# Design review: a nanobody against a DsrE family protein

Target, a DsrE family protein from Rhodospirillales: MMRVMGITLADRSFERAHHAFVLAAGALALGREVVLFGGGLSVAALCRDWSSLDDVGLDQMFQSRGVAGFETLRSAIFELGGEVLACEAGMKASGLTQADLCPSVRICGVTTFLERTIDAQILSL

Starting nanobody, numbered sequentially along its chain: EVQLVESGGGLVQPGGSLRLSCAASGFTISDYAMSWVRQAPGKGLEWIGVILTNGFLFYNPSLKSLVTISRDNSKNTLYLQMNSLRAEDTATYYCARFRPNDNGKSYRERIIWGQGTTVTVSS

Folding the sequences together gives this model.
């Protein structure tokens, strides 16, 4: 059994979120369980409308050059059964509620992430 | 009842090619991410690749040049084309269906596996 991969994000960077999704989708495609935690203002990456991220124009440029887009990668994580968590404090700080999030995203505290990833490989972006 | 049935395995000589099929029933394959995975005798599972609902593909980079995953939605069937086969490709080959996180079941319970088809690469 392969180790769980825990991935954390903390800011509004489109590029960091995009890369985290690459790692998550790749690990899931390898058959690894993934827990992805959007801390702080990175909860914006987990919203149906992610247009508030910094530098979102990069998405169109990436796709024009054959790089998988943000929606494609995020859909991959959901389709492959990734567990996606949004930090409750980050939601409050951003003025967001469950209705703003993609359907499968669960609001929780950081302690839920830490409990779920006790023996996991951890990546912080 | 959800079922995945692999076929097309058998004995093939080194350097040969083989196409495996995975017939799905009880669900529409284009609604789920689907994968091919193999297990050589005495070894752990090795993923081969994944096809997403929109057709996007992820491959194990060590196998990328040797394999092609495709599906035929009209036949509800997933395919694995393998070329330039080597003795080390001898394995049981499984297809798998992923299911989105439903917040109730563990990750392992969300993956549905076929019974497998055996490929033997030998002179």
């Amino acid at each position: 059994m392969m180790r769980v991969m825990g991935i954390t994000l903390a800011d509004r960077s489109f590029e960091r979120a995009h890369h985290a999704f690459v790692l998550a989708a790749g690990a899931l495609a390898l058959g690894r369980e993934v827990v992805l935690f959007g801390g702080g203002l990175s909860v914006a990456a987990l919203c149906r409308d992610w247009s508030s991220l910094d530098d979102v124009g990069l998405d169109q440029m990436f796709q024009s050059r054959g790089v998988a887009g943000f929606e494609t990668l995020r859909s991959a994580i959901f389709e492959l059964g990734g567990e996606v968590l949004a930090c409750e404090a980050g939601m409050k700080a951003s003025g967001l509620t469950q209705a703003d999030l993609c359907p499968s995203v669960r609001i929780c505290g950081v302690t839920t992430f830490l409990e779920r990833t006790i023996d996991a490989q951890i990546l912080s972006l | 009842e959800v079922q995945l049935v692999e076929s097309g395995g058998g004995l093939v000589q080194p350097g040969g090619s083989l196409r495996l099929s995975c017939a799905a029933s009880g669900f529409t394959i284009s609604d789920y991410a689907m994968s091919w995975v193999r297990q050589a005798p005495g070894k752990g599972l090795e993923w081969i690749g994944v096809i997403l609902t929109n057709g996007f593909l992820f491959y194990n980079p060590s196998l990328k040049s040797l394999v092609t995953i495709s599906r035929d939605n009209s036949k509800n069937t997933l395919y694995l084309q393998m070329n330039s086969l080597r003795a080390e490709d001898t394995a049981t080959y499984y297809c798998a269906r992923f299911r989105p996180n439903d917040n109730g079941k563990s990750y392992r319970e969300r993956i549905i596996w076929g019974q497998g088809t055996t490929v033997t690469v030998s002179s």

All structures are computed, and each outcome comes from comparing predictions rather than measurements.

## Round 1: R99F

The binder's R99, in CDR3, only grazes target E79 and G81. Predicted binding after R99F is about the same. The phenylalanine brushes G81 alone, suggesting that the arginine's charge adds little here. The starting sequence remains the working design.

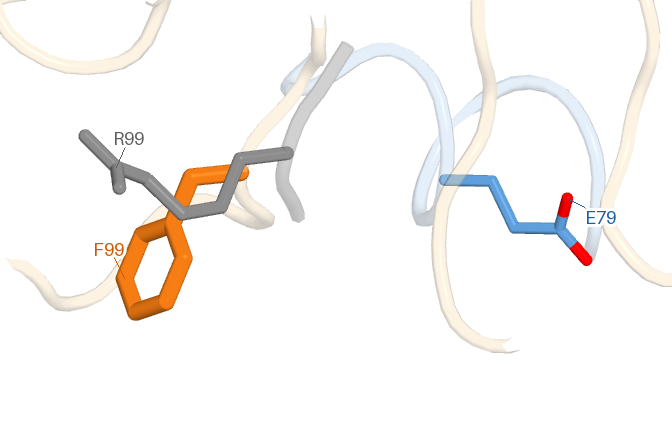
R99F beside target E79, with the old side chain gray, the new one orange and the target blue. Here and below, any dashes link polar atoms that lie close in one sampled model; some don't hold up in repeat predictions, and the text doesn't count them.

## Round 2: F98S

The binder's F98, in CDR3, rests against target L80. Carrying F98S, the binder is expected to attach far less firmly. No reliable bound arrangement emerges, probably because a small polar serine cannot replace the ring's hydrophobic contact with leucine. F98 stays.

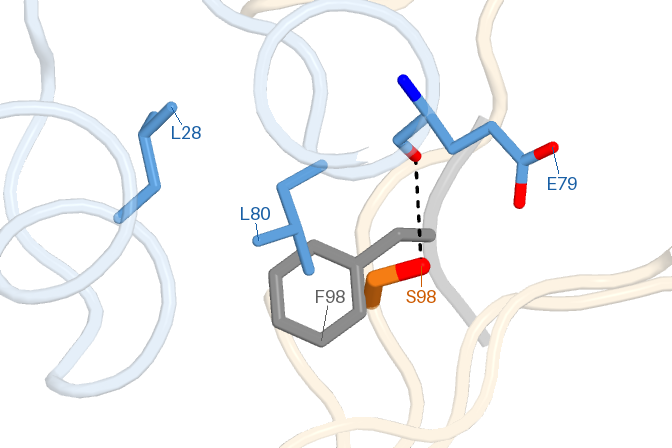
F98S with target L28, E79 and L80.

## Round 3: N101H

In CDR3, N101 lightly contacts target F78, G81, G82, E83 and S104. Under N101H, the modelled interface becomes neither appreciably stronger nor weaker. Histidine settles against target G81 and E83, while binder L52 trades target L80 for E79 and binder F58 leaves target A29. Gains and losses may cancel, and the swap is not kept.

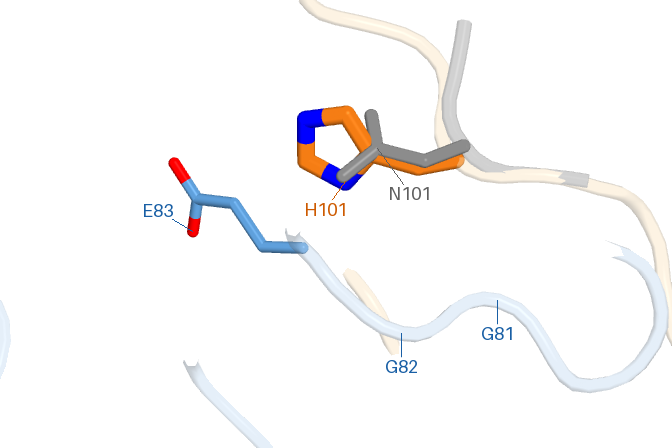
N101H with target G81, G82 and E83.

## Round 4: F98E and N101S

These CDR3 swaps replace the ring against target L80 and the asparagine skimming the region around target G81. Once F98E and N101S are made, the predicted interaction is undermined. The binder cannot be placed with confidence. A charge beside L80 is a plausible cause, though the two effects are not separated. Both swaps are dropped.

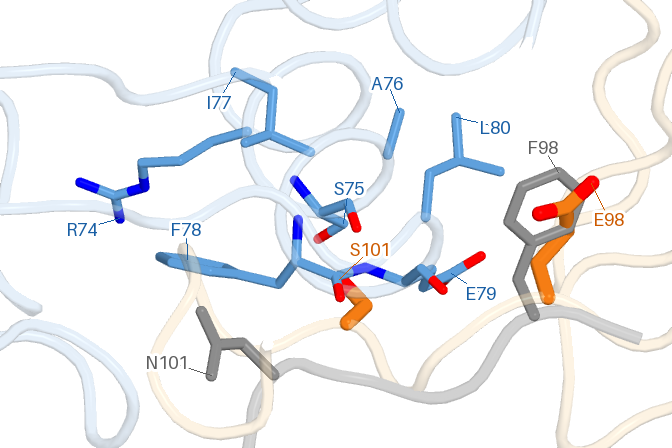
F98E and N101S laid onto the earlier pose, with target residues R74 through L80.

## Round 5: R108E

CDR3's R108 makes only glancing contact with target M1. Computed binding after R108E is essentially unchanged. Glutamate finds no lasting partner, so this position seems peripheral enough to tolerate charge reversal. The working design keeps R108.

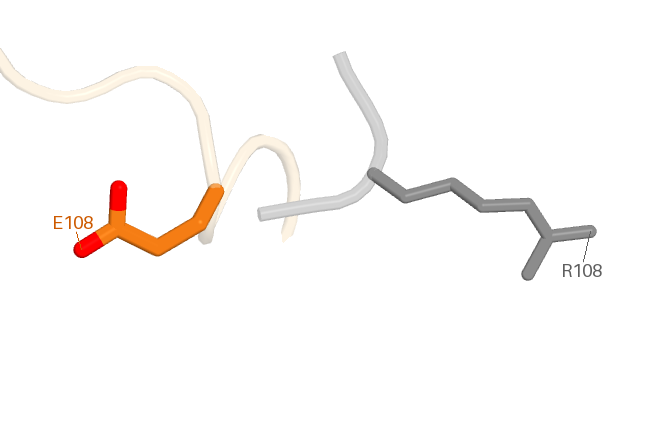
R108E, with the old binder laid onto the new pose and no target residue close enough to draw.

## Round 6: P100G and Y107R

In CDR3, P100 grazes target F78, E79 and G81, while Y107 lies against target L28, R32 and E33. Carrying P100G and Y107R, the binder is predicted to attach less firmly.

The pose shifts, leaving G100 just brushing target E79 and R107 just reaching target S104. Binder R99 moves against target E79 and G81, but binder R110 loses its hydrogen bond to the G81 backbone. Either a looser loop or the missing aromatic ring could be responsible. Neither swap is kept.

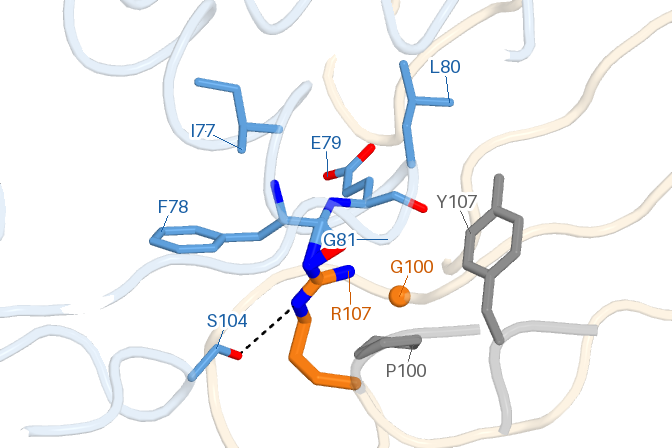
P100G and Y107R, with the old binder laid onto the new pose, near target I77 through G81 and S104.

## Round 7: Y107F

This swap removes the hydroxyl from the CDR3 ring that meets target L28, R32 and E33. Under Y107F, the modelled interface becomes stronger. Phenylalanine retains those contacts and adds target G31 and G81. Without a polar hydroxyl to accommodate, the ring probably fits closer to the glycines, whose lack of side chains leaves the backbone accessible. Y107F enters the working design.

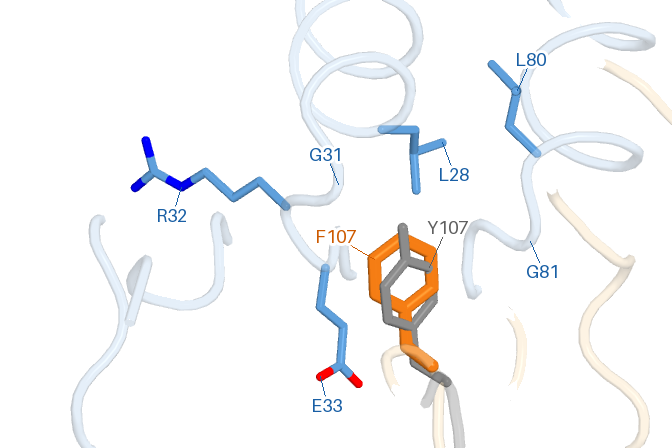
Y107F with target L28, G31, R32, E33, L80 and G81.

## Round 8: N54S

The binder's N54, in CDR2, has no consistent contact with the target. Once N54S is made, the predicted interaction is preserved much as in the working design. Serine also stays out of contact, which likely explains the indifference. N54 remains.

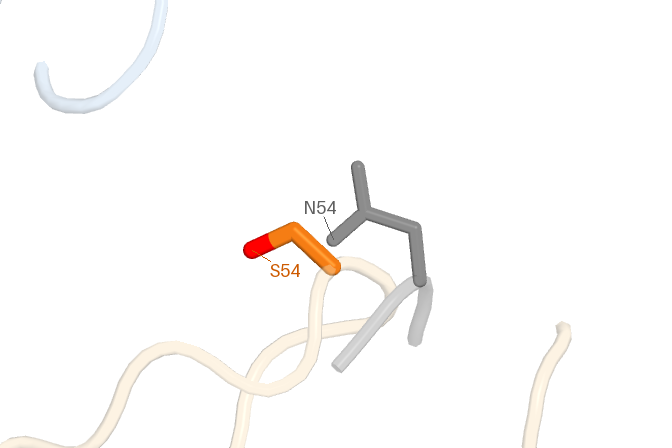
N54S, with no target residue close enough to draw.

## Round 9: F56Y and N103G

CDR2's F56 leans on target T72, and CDR3's N103 grazes target R106. Predicted binding after F56Y and N103G is stronger. Y56 contacts both A68 and T72 on the target, while G103 has no regular partner. Tyrosine may suit this partly polar patch, or glycine may ease the CDR3 turn, but neither can be credited alone. Both join the working design.

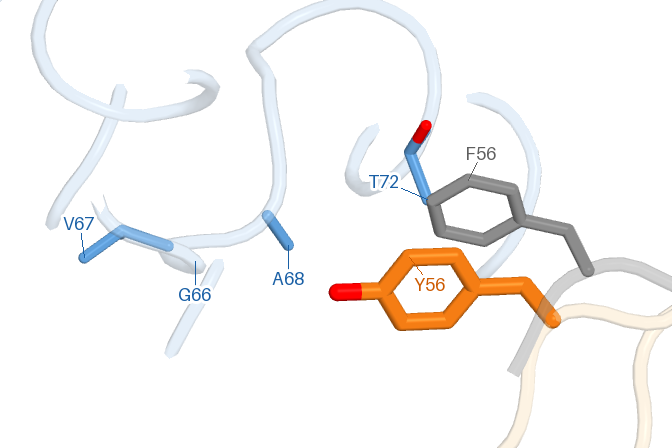
F56Y with target G66, V67, A68 and T72.

## Round 10: F107R

The binder's F107 sits among target L28, G31, R32, E33 and G81. Carrying F107R, the binder is expected to attach far less firmly. Arginine still lies against L28 and hydrogen-bonds to the backbones of target L28 and L80, but gives up the ring's other contacts. Those bonds apparently cannot repay the lost packing and the cost of taking a charge out of water. F107 stays.

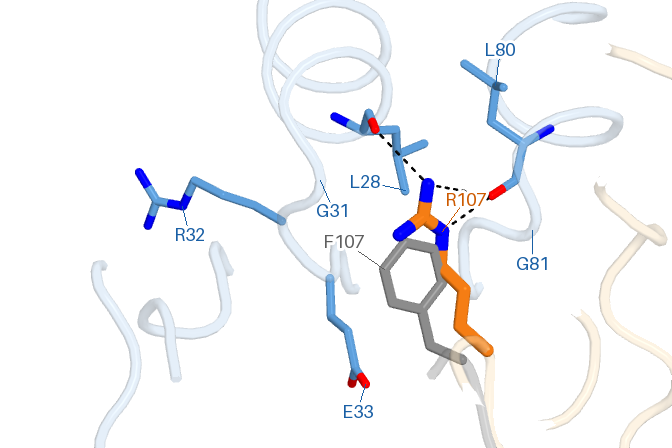
F107R with target L28, G31, R32, E33, L80 and G81.

## Round 11: F107K

Lysine replaces the same CDR3 ring, which bridges target L28, the G31 to E33 loop and G81. Under F107K, the computed interface becomes much weaker. Lysine holds no stable contact, although binder N101 gains hydrogen bonds to the backbones of target F78 and G82. A flexible, charged chain seems a poor substitute for a flat hydrophobic face. The swap is discarded.

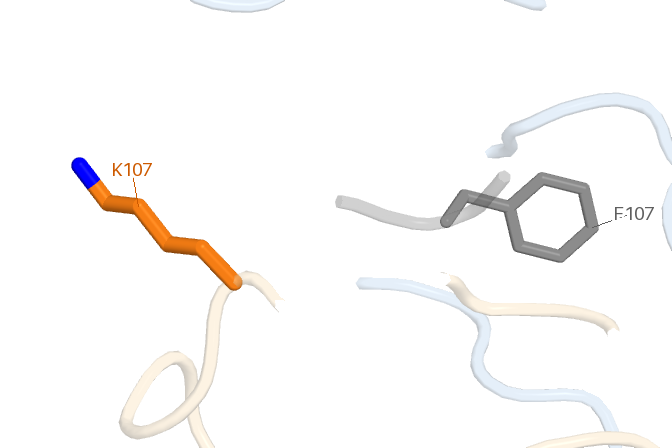
F107K, with the old binder laid onto the new pose and no target residue close enough to draw.

## Round 12: A33N

The binder's A33, in CDR1, sets its methyl group against target E79. Once A33N is made, the predicted interaction is severely undermined. No dependable pose remains to inspect, but asparagine is plausibly too large or too polar for this close approach to the helix. A33 is retained.

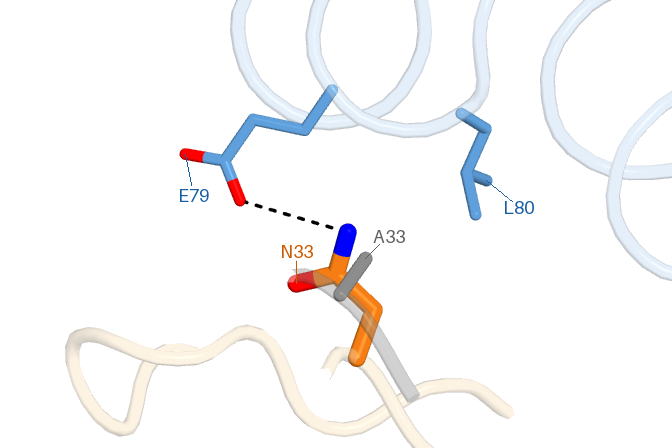
A33N with target E79 and L80.

## Round 13: R99W

In the working design, R99 skims target E79, L80 and G81. Modelled binding after R99W is weaker. Tryptophan only brushes E79 and G81, while contacts shift around binder W47, L52 and F58. These changes do not clearly explain the loss. Since phenylalanine is tolerated in round 1, extra bulk is a likelier cause than lost charge. R99 stays.

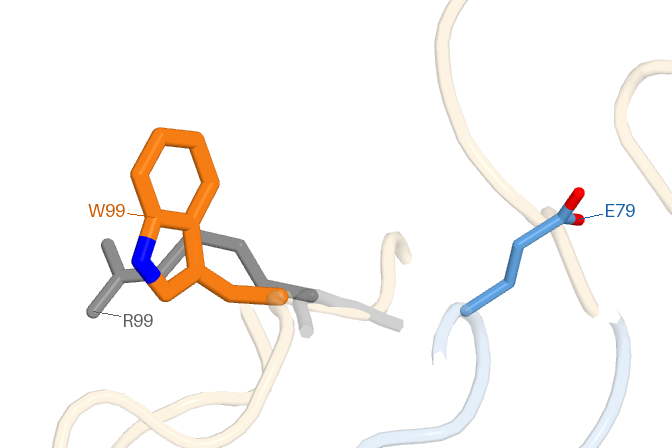
R99W beside target E79.

## Round 14: A33R and L52H

CDR1's A33 meets target E79, and CDR2's L52 lies against target A76 and E79. Carrying A33R and L52H, the binder is predicted to attach far less firmly. Its placement becomes uncertain. Arginine may crowd the helix despite complementing E79's charge, consistent with round 12, though the more polar histidine could also contribute. Both swaps are dropped.

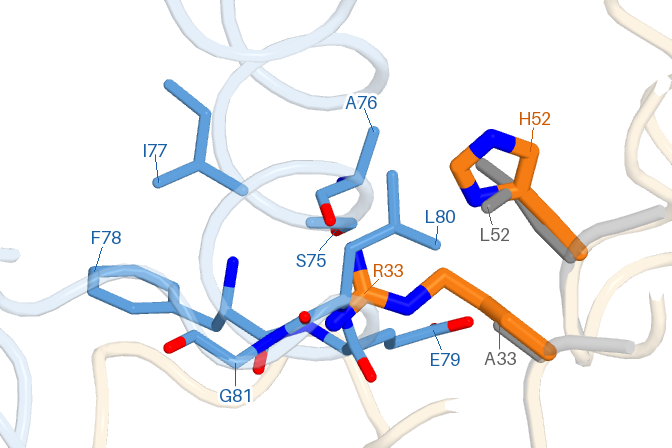
A33R and L52H laid onto the earlier pose, with target residues S75 through G81.

## Round 15: F58I

CDR2's F58 now rests on target L73 and A76. Under F58I, the predicted interface becomes stronger. Isoleucine contacts target T72 instead. Elsewhere, binder S35 gains a hydrogen bond to the target's A29 backbone, binder V37 reaches target L30, and binder F98 reaches target L28. The smaller hydrophobic side chain may let the whole binding face seat more closely. F58I joins the working design.

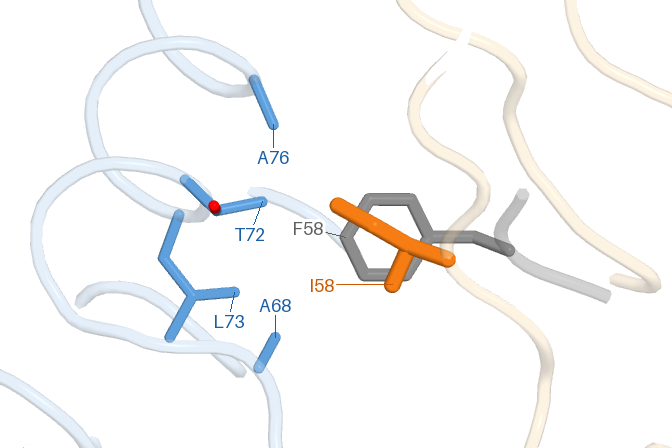
F58I with target A68, T72, L73 and A76.

## Round 16: F98V and R110Y

In CDR3, F98 now covers target L28, A29 and L80, and R110 hydrogen-bonds to the target's G81 backbone. Once F98V and R110Y are made, the computed interaction is greatly undermined. No convincing pose is found. Valine probably underfills the hydrophobic patch, and tyrosine may miss the backbone bond, but their shares of the loss are unknown. Neither is kept.

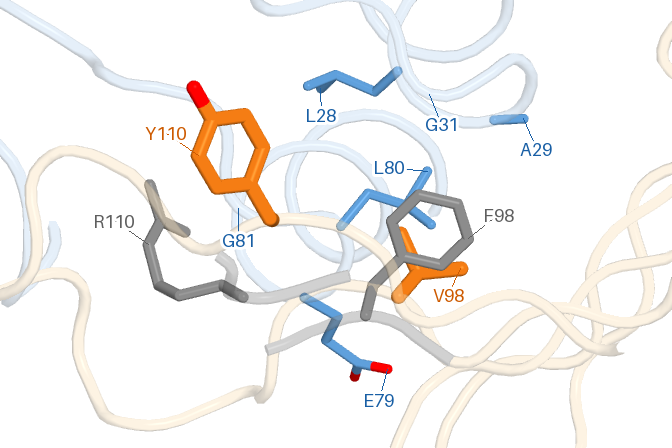
F98V and R110Y laid onto the earlier pose, with target L28, A29, G31, E79, L80 and G81.

## Round 17: R108E

The swap from round 5 recurs, with binder R108 now lying against target M1. Predicted binding after R108E is about the same. Glutamate loses that contact, and binder R110 loses its bond to target G81, suggesting that neither interaction is essential. The working design is unchanged.

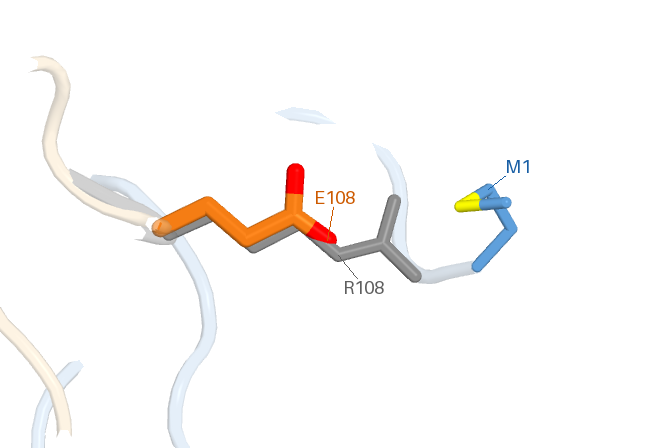
R108E beside target M1.

## Round 18: F107N

A small, neutral amide replaces the CDR3 ring touching target L28, G31, R32, E33 and G81. Carrying F107N, the binder is expected to attach less firmly. Asparagine makes no persistent contact. Binder S35 loses its bond to target A29, and binder R110 switches from the backbone of target G81 to that of G31. Since an uncharged replacement also suffers, losing the ring is probably the shared problem at position 107. F107 stays.

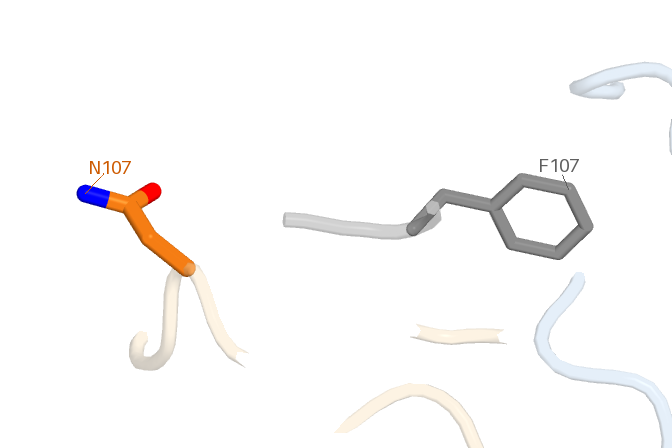
F107N, with the old binder laid onto the new pose and no target residue close enough to draw.

## What the predictions favor

The best design is the working design from round 15. It carries F56Y, F58I, N103G and Y107F, has a confidently modelled interface, and is predicted to bind far better than the start.

Final sequence: EVQLVESGGGLVQPGGSLRLSCAASGFTISDYAMSWVRQAPGKGLEWIGVILTNGYLIYNPSLKSLVTISRDNSKNTLYLQMNSLRAEDTATYYCARFRPNDGGKSFRERIIWGQGTTVTVSS

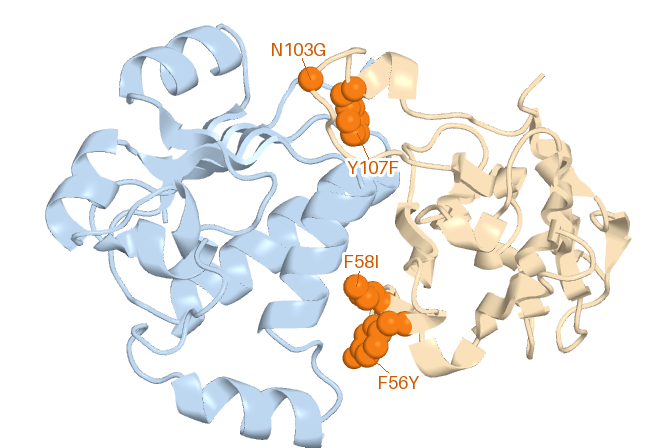
The final complex, with the target pale blue, the binder pale orange and side chains that differ from the start as orange spheres.

The predictions favor a largely hydrophobic binder face over target L28, A29, L30 and L80. Phenylalanine is the best residue tried at both binder 98 and 107, with F107 also covering the target's G31 to E33 loop and G81. Binder V37, W47 and W113 surround target L30, and binder T53 hydrogen-bonds to target E79, though no swap tests these positions.

Along the target helix from T72 to L80, the favored binder has a small alanine at 33, leucine at 52 and isoleucine rather than phenylalanine at 58. Y56 and G103 are supported only as a pair. Binder positions 54, 101 and 108 tolerate the single swaps tried, without gain.

The predictions argue against polar or charged replacements at binder 98 and 107, larger side chains at 33, and tryptophan at 99. At 107, new backbone hydrogen bonds do not make up for a lost aromatic ring.